# Mutating a minibinder against a phage tail terminator family protein

The target is a phage tail terminator family protein from Roseburia inulinivorans.

Target sequence: MIQKVIDGIIVAIRTEYDSAHFKVYTELVEQGLRNPCFSVMCLNPSVEVTGKVRSRRYYPFVIDYFPKSDDEPVDECNTVYETLIECLGDIIVEDKIIHGSNVSGNVVDGVLHFQITYDLFLLKKEELESMMQFEESTKVM

Starting binder: NRPPSPNTERRSLVVRKRQPDGSIVRVRLTLERPRGQKFTPEMRAQLEAGFARIVAMLEAEGLASAEDIAYLERLFKQFLAALDLSN

Backbone model:
Amino acid sequence: MIQKVIDGIIVAIRTEYDSAHFKVYTELVEQGLRNPCFSVMCLNPSVEVTGKVRSRRYYPFVIDYFPKSDDEPVDECNTVYETLIECLGDIIVEDKIIHGSNVSGNVVDGVLHFQITYDLFLLKKEELESMMQFEESTKVM
Amino acid sequence: NRPPSPNTERRSLVVRKRQPDGSIVRVRLTLERPRGQKFTPEMRAQLEAGFARIVAMLEAEGLASAEDIAYLERLFKQFLAALDLSN
């Protein structure tokens, strides 16, 4: 599951930052990072069991951004922070929308440290009677 | 909802919003293709046209604010990006 959430984070970053210019690292590298880049790390995940058939999993992440600019790294980091709030707020994991919470960010020594927790709520069913649906299907045979 | 056949795969974007009156609006966009089929510009264009039709209907019914549409657009971009990366 952690790797699936990482994949969703990377997809969301790629809507704003192309792979030719911005590398994304998910593991420590001995040779160091190539700026500009992102580093994605999962902190200590937790499980909350609510009721008999429900569980809730919390996946806290740190996304570090290492800017390219030598002259104005804080301005660059602040721009990235606002972009990450928008694109990482909710992400798609295994065709499901996962909500991000506990969002924070700070710039320390020219590096943005962005924190967000994803909440994987294993669902309740119902609420059918008051639902309006809008559907489109694309089929390739 | 019928299950996909063994030779096809299905990918869907499903977005729900609770309205102030307590009712639920649900949007569903689905791509169904032969298993192993690459994501093509033709598939992309069809998904974009379908998304545009859904947005137009939501606006005509007064069911989505500009903020709601922006949210849908962000998730649709992620859906398309996931399909691009699967190539």

All structures and binding changes here are computed predictions, not lab measurements.

## 1. Val15Phe, Arg28Leu, Leu29Lys and Met43Arg

Binder Val15 touches target Ile97, and Met43 touches target Val140. On the binder's second strand, Arg28 pairs its backbone with target Phe134 and Glu136 and salt-bridges to Glu135, while Leu29 grazes Glu136.

This mutant should bind far less avidly than the parent sequence, here the starting binder. It has no reliable predicted placement. Losing the salt bridge or disturbing the hydrophobic contacts could matter, but no single mutation can be blamed.

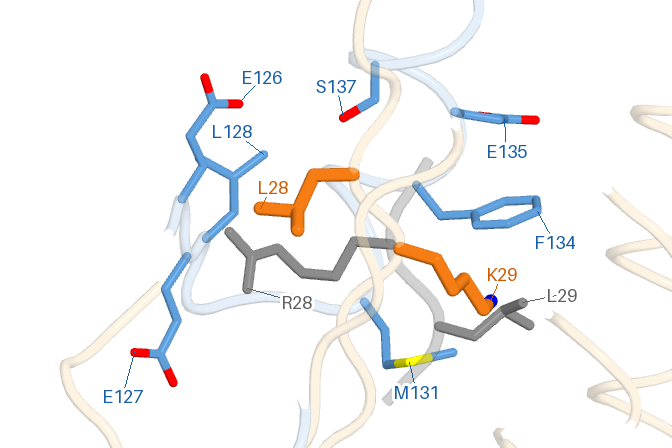
Arg28Leu and Leu29Lys with target residues including Met131, Phe134 and Glu135, showing old side chains in gray, new ones in orange and the target's in blue. Here and below, any dashes link polar atoms that lie close in one sampled model; the description keeps to bonds found in a majority of the models.

## 2. Arg11Tyr, Arg33Leu, Leu63Tyr and Gln78Lys

Binder Arg11 salt-bridges to target Asp95, Arg33 brushes target Val140, and Leu63 rests on target Met132 and Phe134. Gln78, in the binder's second helix, hydrogen-bonds to the target backbone at Cys87, Asp90 and Ile92.

Together, these mutations sharply reduce predicted binding, leaving the pose uncertain. Lysine cannot reproduce glutamine's combination of hydrogen-bond donor and acceptor, though the other mutations may also contribute.

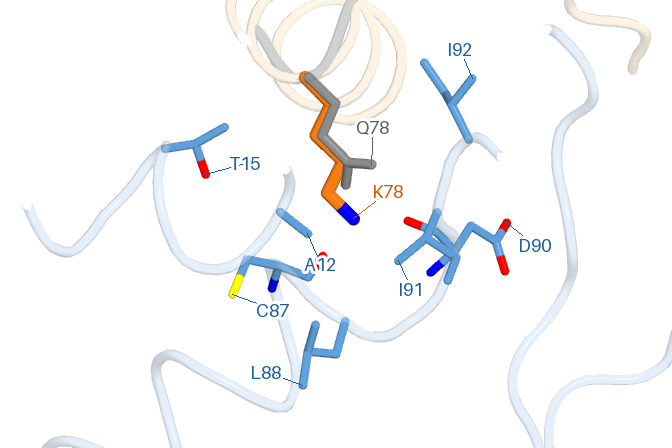
Gln78Lys, overlaid on the parent pose, with target Cys87, Asp90 and Ile92.

## 3. Leu75Lys

Leu75, in the binder's second helix, lies against target Ile97.

Predicted affinity: much worse, with no dependable docking. Lysine probably puts a charge where the target's hydrophobic side chain needs a nonpolar partner.

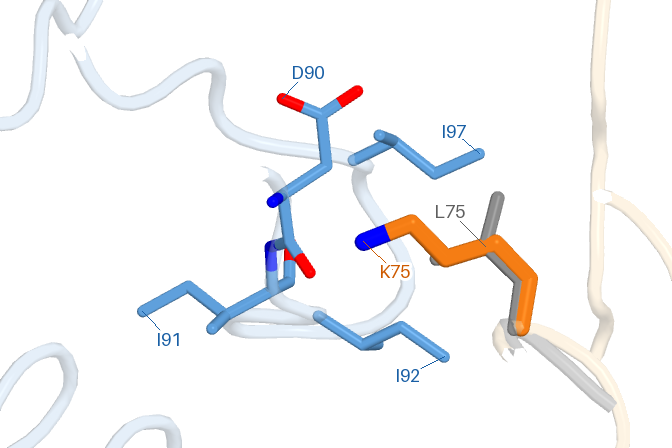
Leu75Lys, overlaid on the parent pose, with target Asp90, Ile92 and Ile97.

## 4. Leu85Ala

Leu85, near the binder's C-terminus, touches target Val11.

Per the model, Leu85Ala probably leaves recognition intact. Alanine makes no consistent target contact, suggesting that this peripheral leucine adds little. The parent sequence stays.

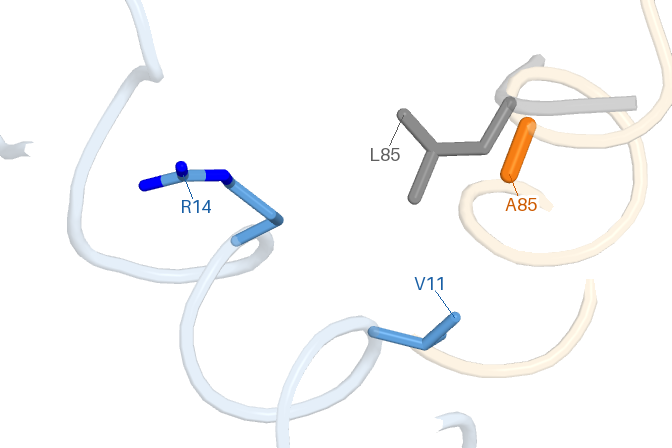
Leu85Ala with target Val11 and Arg14.

## 5. Gln78Asn

Besides its hydrogen bonds to the target backbone, binder Gln78 nestles against target Ala12, Thr15 and Ile92.

The prediction for Gln78Asn is a severe impairment, and the binder's placement becomes unreliable. Asparagine keeps the amide but is one methylene shorter, so this site probably demands glutamine's reach as well as its chemistry.

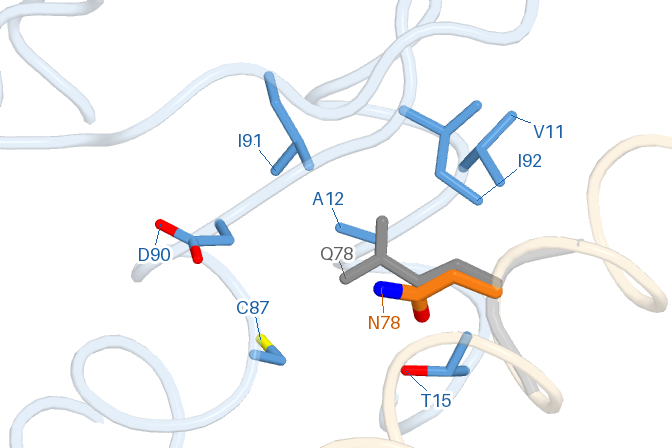
Gln78Asn, overlaid on the parent pose, with target Thr15, Cys87, Asp90 and Ile92.

## 6. Ser12Asp

Ser12, on the binder's first strand, only skims target Asp95.

This mutant should bind about as well as the parent sequence, which is retained. Aspartate is just as marginal a contact, which may explain why the like charges are tolerated.

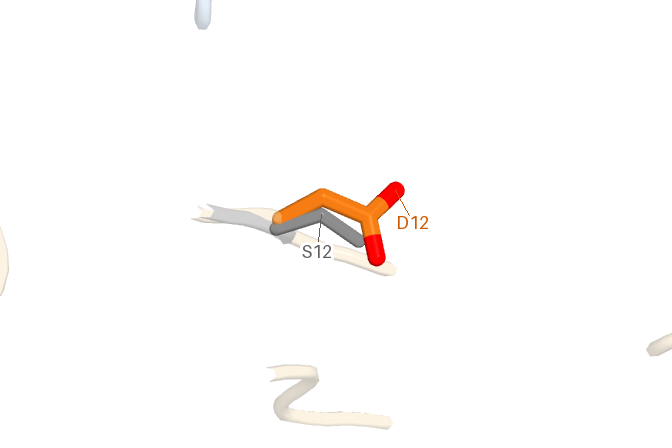
Ser12Asp, with no target residue near enough to be drawn.

## 7. Arg26Glu

Arg26, on the binder's second strand, pairs its backbone with target Met132 and Phe134, touches Met131 and Gln133, and hydrogen-bonds to Gln133.

Arg26Glu boosts predicted binding and joins the parent sequence. Glutamate keeps all those contacts. Elsewhere, binder Arg18 gains a salt bridge to target Glu129, while binder Arg28 loses its bridge to Glu135. The contacts do not clearly explain the gain, but a negative charge may suit this arginine-rich part of the binder.

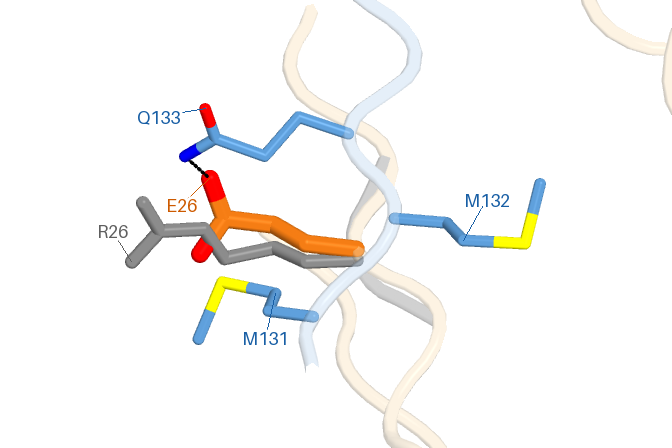
Arg26Glu with target Met131, Met132 and Gln133.

## 8. Ile54Leu

Ile54, in the binder's first helix, sits against target Phe134, Glu135 and Glu136.

Predicted affinity: maintained. Leucine covers the same residues, so either hydrophobic shape seems to fit. The parent sequence keeps isoleucine.

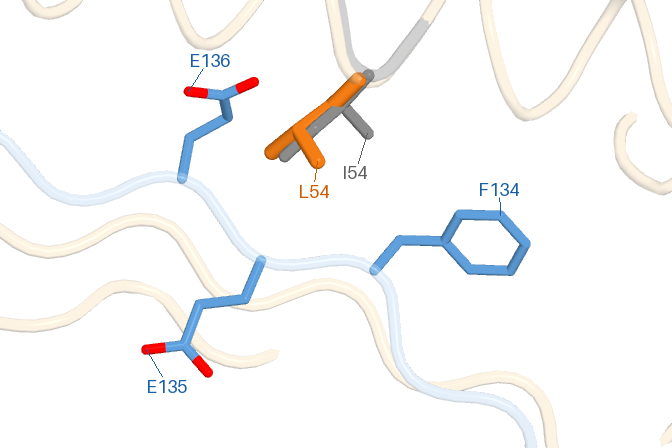
Ile54Leu with target Phe134, Glu135 and Glu136.

## 9. Glu26Lys

Binder Glu26 pairs with the target strand and hydrogen-bonds to target Gln133.

Per the model, Glu26Lys probably impairs recognition, so glutamate stays. Lysine preserves the backbone pairing but loses the bond to Gln133. Arginine made that bond and still trailed glutamate, so charge may matter too.

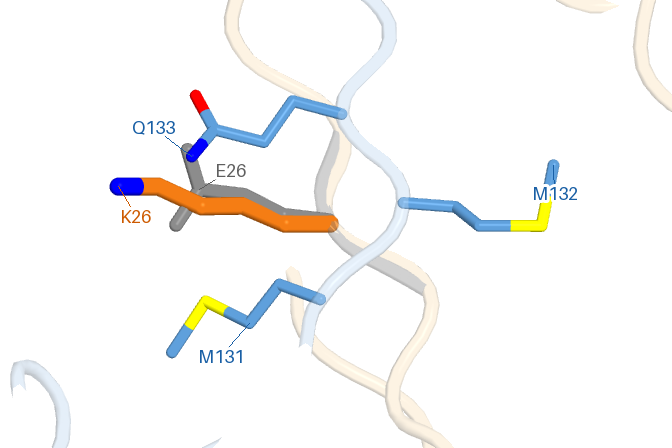
Glu26Lys with target Met131, Met132 and Gln133.

## 10. Ser23Thr

Ser23, early in the binder's second strand, has only a glancing contact with target Ser130.

Ser23Thr is a probable wash for predicted binding and is not kept. Threonine rests against target Ser130 and Met132, but extra contact at this edge apparently adds little.

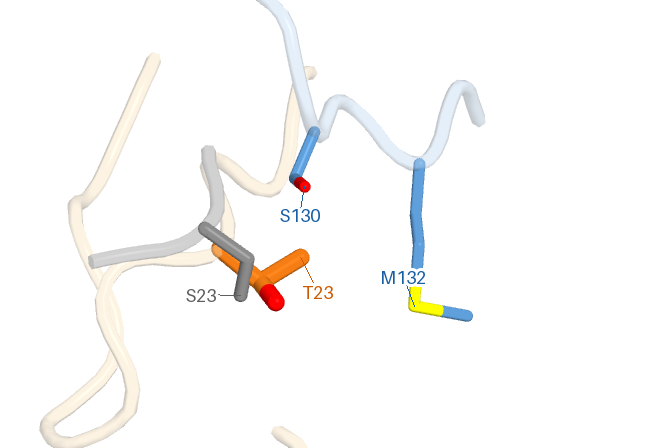
Ser23Thr with target Ser130 and Met132.

## 11. Arg53Trp

Arg53, in the binder's first helix, salt-bridges to target Glu136.

This mutant should bind less avidly than the parent sequence and is dropped. Tryptophan touches Glu136 but cannot complement its charge, the likely cause. A new salt bridge between binder Lys77 and target Glu16 does not make up the difference.

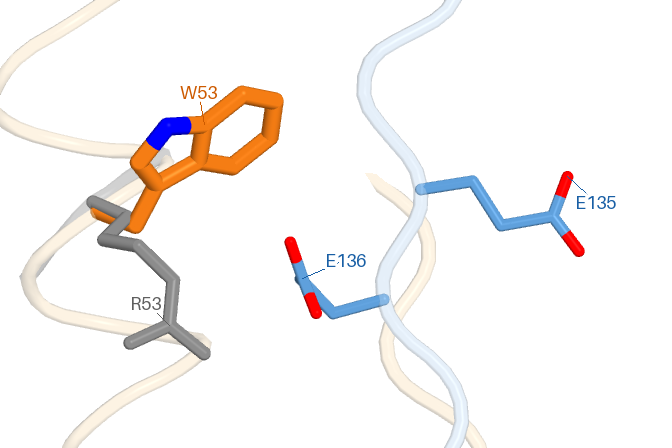
Arg53Trp with target Glu135 and Glu136.

## 12. Pro34Val

Pro34, late in the binder's second strand, touches target Val140 and Met141.

In this binder, Pro34Val does not appreciably alter predicted binding, so proline stays. Valine keeps only the Met141 contact, while binder Thr8 also reaches Met141. The target's chain end seems accommodating.

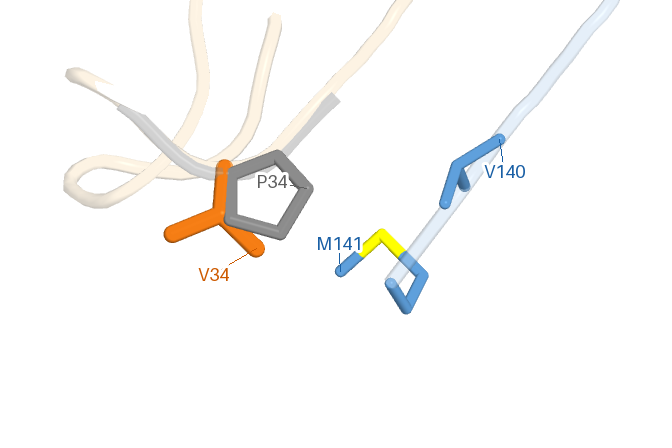
Pro34Val with target Val140 and Met141.

## 13. Leu63Gln

Leu63, in the loop between the binder's helices, leans on target Met132 and Phe134.

Predicted affinity: essentially unchanged, and leucine is retained. Glutamine touches only Met132. Binder Val25, Ile54, Met57 and Leu58 may already cover target Phe134 well enough.

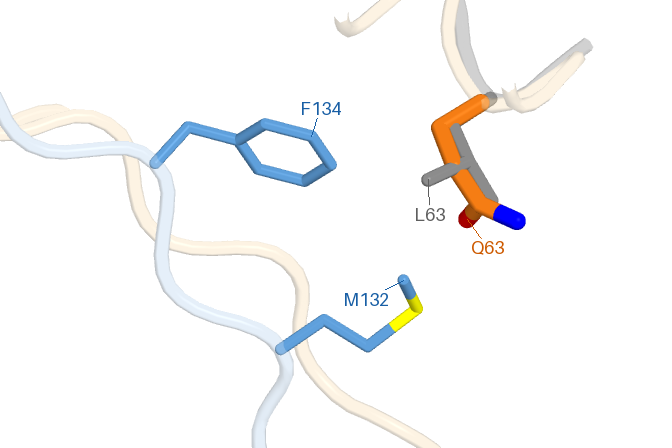
Leu63Gln with target Met132 and Phe134.

## 14. Lys77Gln

Lys77, in the binder's second helix, lies against target Thr15.

Per the model, Lys77Gln probably weakens recognition, so lysine stays. Glutamine still touches Thr15, and the direct contacts offer no clear explanation. The lost positive charge may have favored nearby target Glu16, although the parent shows no salt bridge there.

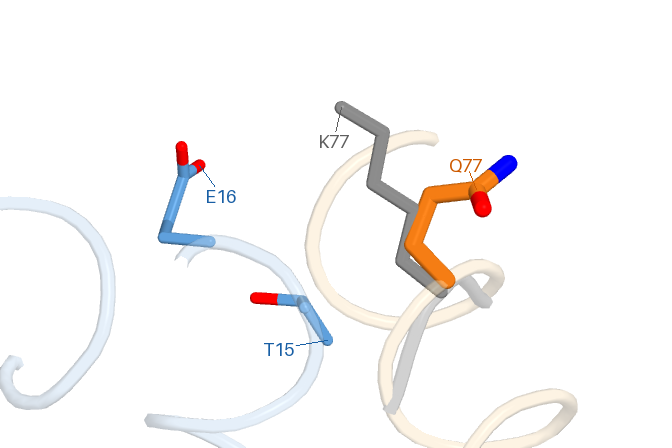
Lys77Gln with target Thr15 and Glu16.

## 15. Ser12Gln, Thr30Ser, Ile54Leu and Met57Arg

Binder Ser12 grazes target Asp95. Thr30 pairs its backbone with target Glu136 and Thr138 and touches Ser137. Binder Ile54 and Met57 both contact target Phe134.

The combination is a probable improvement in predicted binding and becomes the parent sequence. Gln12 makes a backbone hydrogen bond with target Asp95. Ser30 keeps the strand pairing but gives up Ser137, while Leu54 and Arg57 retain their predecessors' contacts. Ile54Leu was neutral alone, and the other mutations are not tested separately, so none can take individual credit.

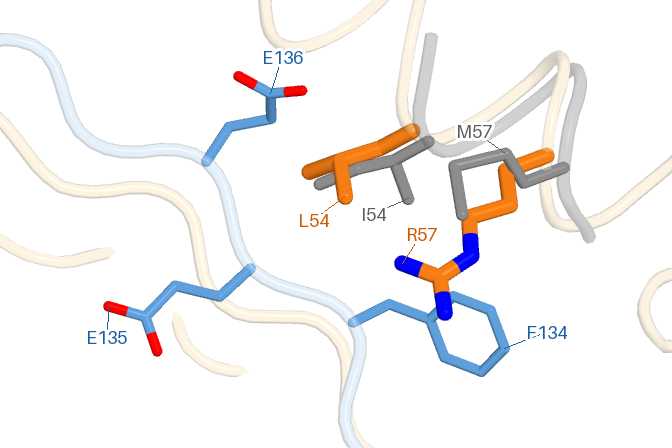
Ile54Leu and Met57Arg with target Phe134, Glu135 and Glu136.

## 16. Ala81Val

Ala81, in the binder's second helix, scarcely reaches target Val11 and Thr15.

This mutant should bind more avidly than the parent sequence and replaces it. Valine settles against target Val11, Arg14 and Thr15, probably filling space that alanine leaves open. Binder Leu85 loses its Val11 contact, which already appeared dispensable.

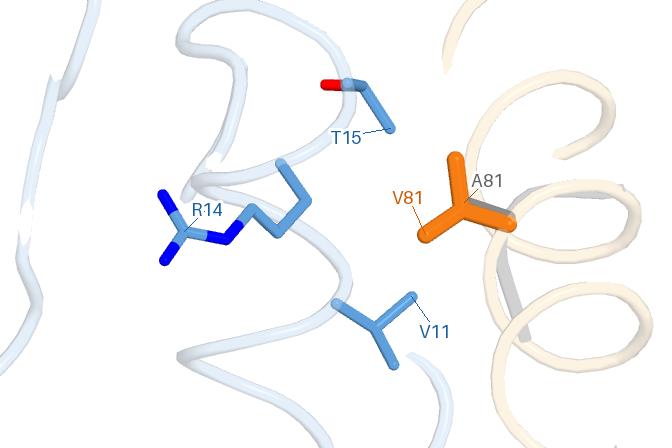
Ala81Val with target Val11, Arg14 and Thr15.

## What this target wants from a binder

The best design carries Ser12Gln, Arg26Glu, Thr30Ser, Ile54Leu, Met57Arg and Ala81Val. It is predicted to bind far better than the starting binder, with a confidently modelled interface.

Final binder: NRPPSPNTERRQLVVRKRQPDGSIVEVRLSLERPRGQKFTPEMRAQLEAGFARLVARLEAEGLASAEDIAYLERLFKQFLVALDLSN

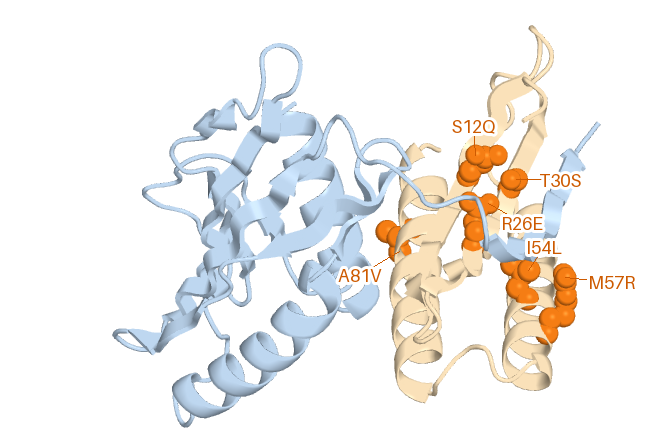
The final complex, with the target pale blue, the binder pale orange and mutated side chains as orange spheres.

The predictions favor a binder with two gripping surfaces. One is a strand whose residues 24, 26, 28, 30 and 32 pair backbone to backbone along target Ser130 to Val140. Glutamate beats arginine and lysine at binder position 26. The first helix backs up this pairing, with leucine or isoleucine at 54 against target Phe134, and Arg53 complementing target Glu136.

The other surface is the binder's second helix, where single mutations cause the largest predicted losses. It favors glutamine at 78 to reach the target backbone, hydrophobic leucine at 75 against target Ile97, lysine at 77, and valine at 81 against the target helix.

Binder positions 12, 23, 34, 63 and 85 tolerate the single mutations tried. The predictions argue against shortening Gln78, putting lysine at 75 or 26, and swapping the positive charge at 53 or 77 for the neutral residues tested.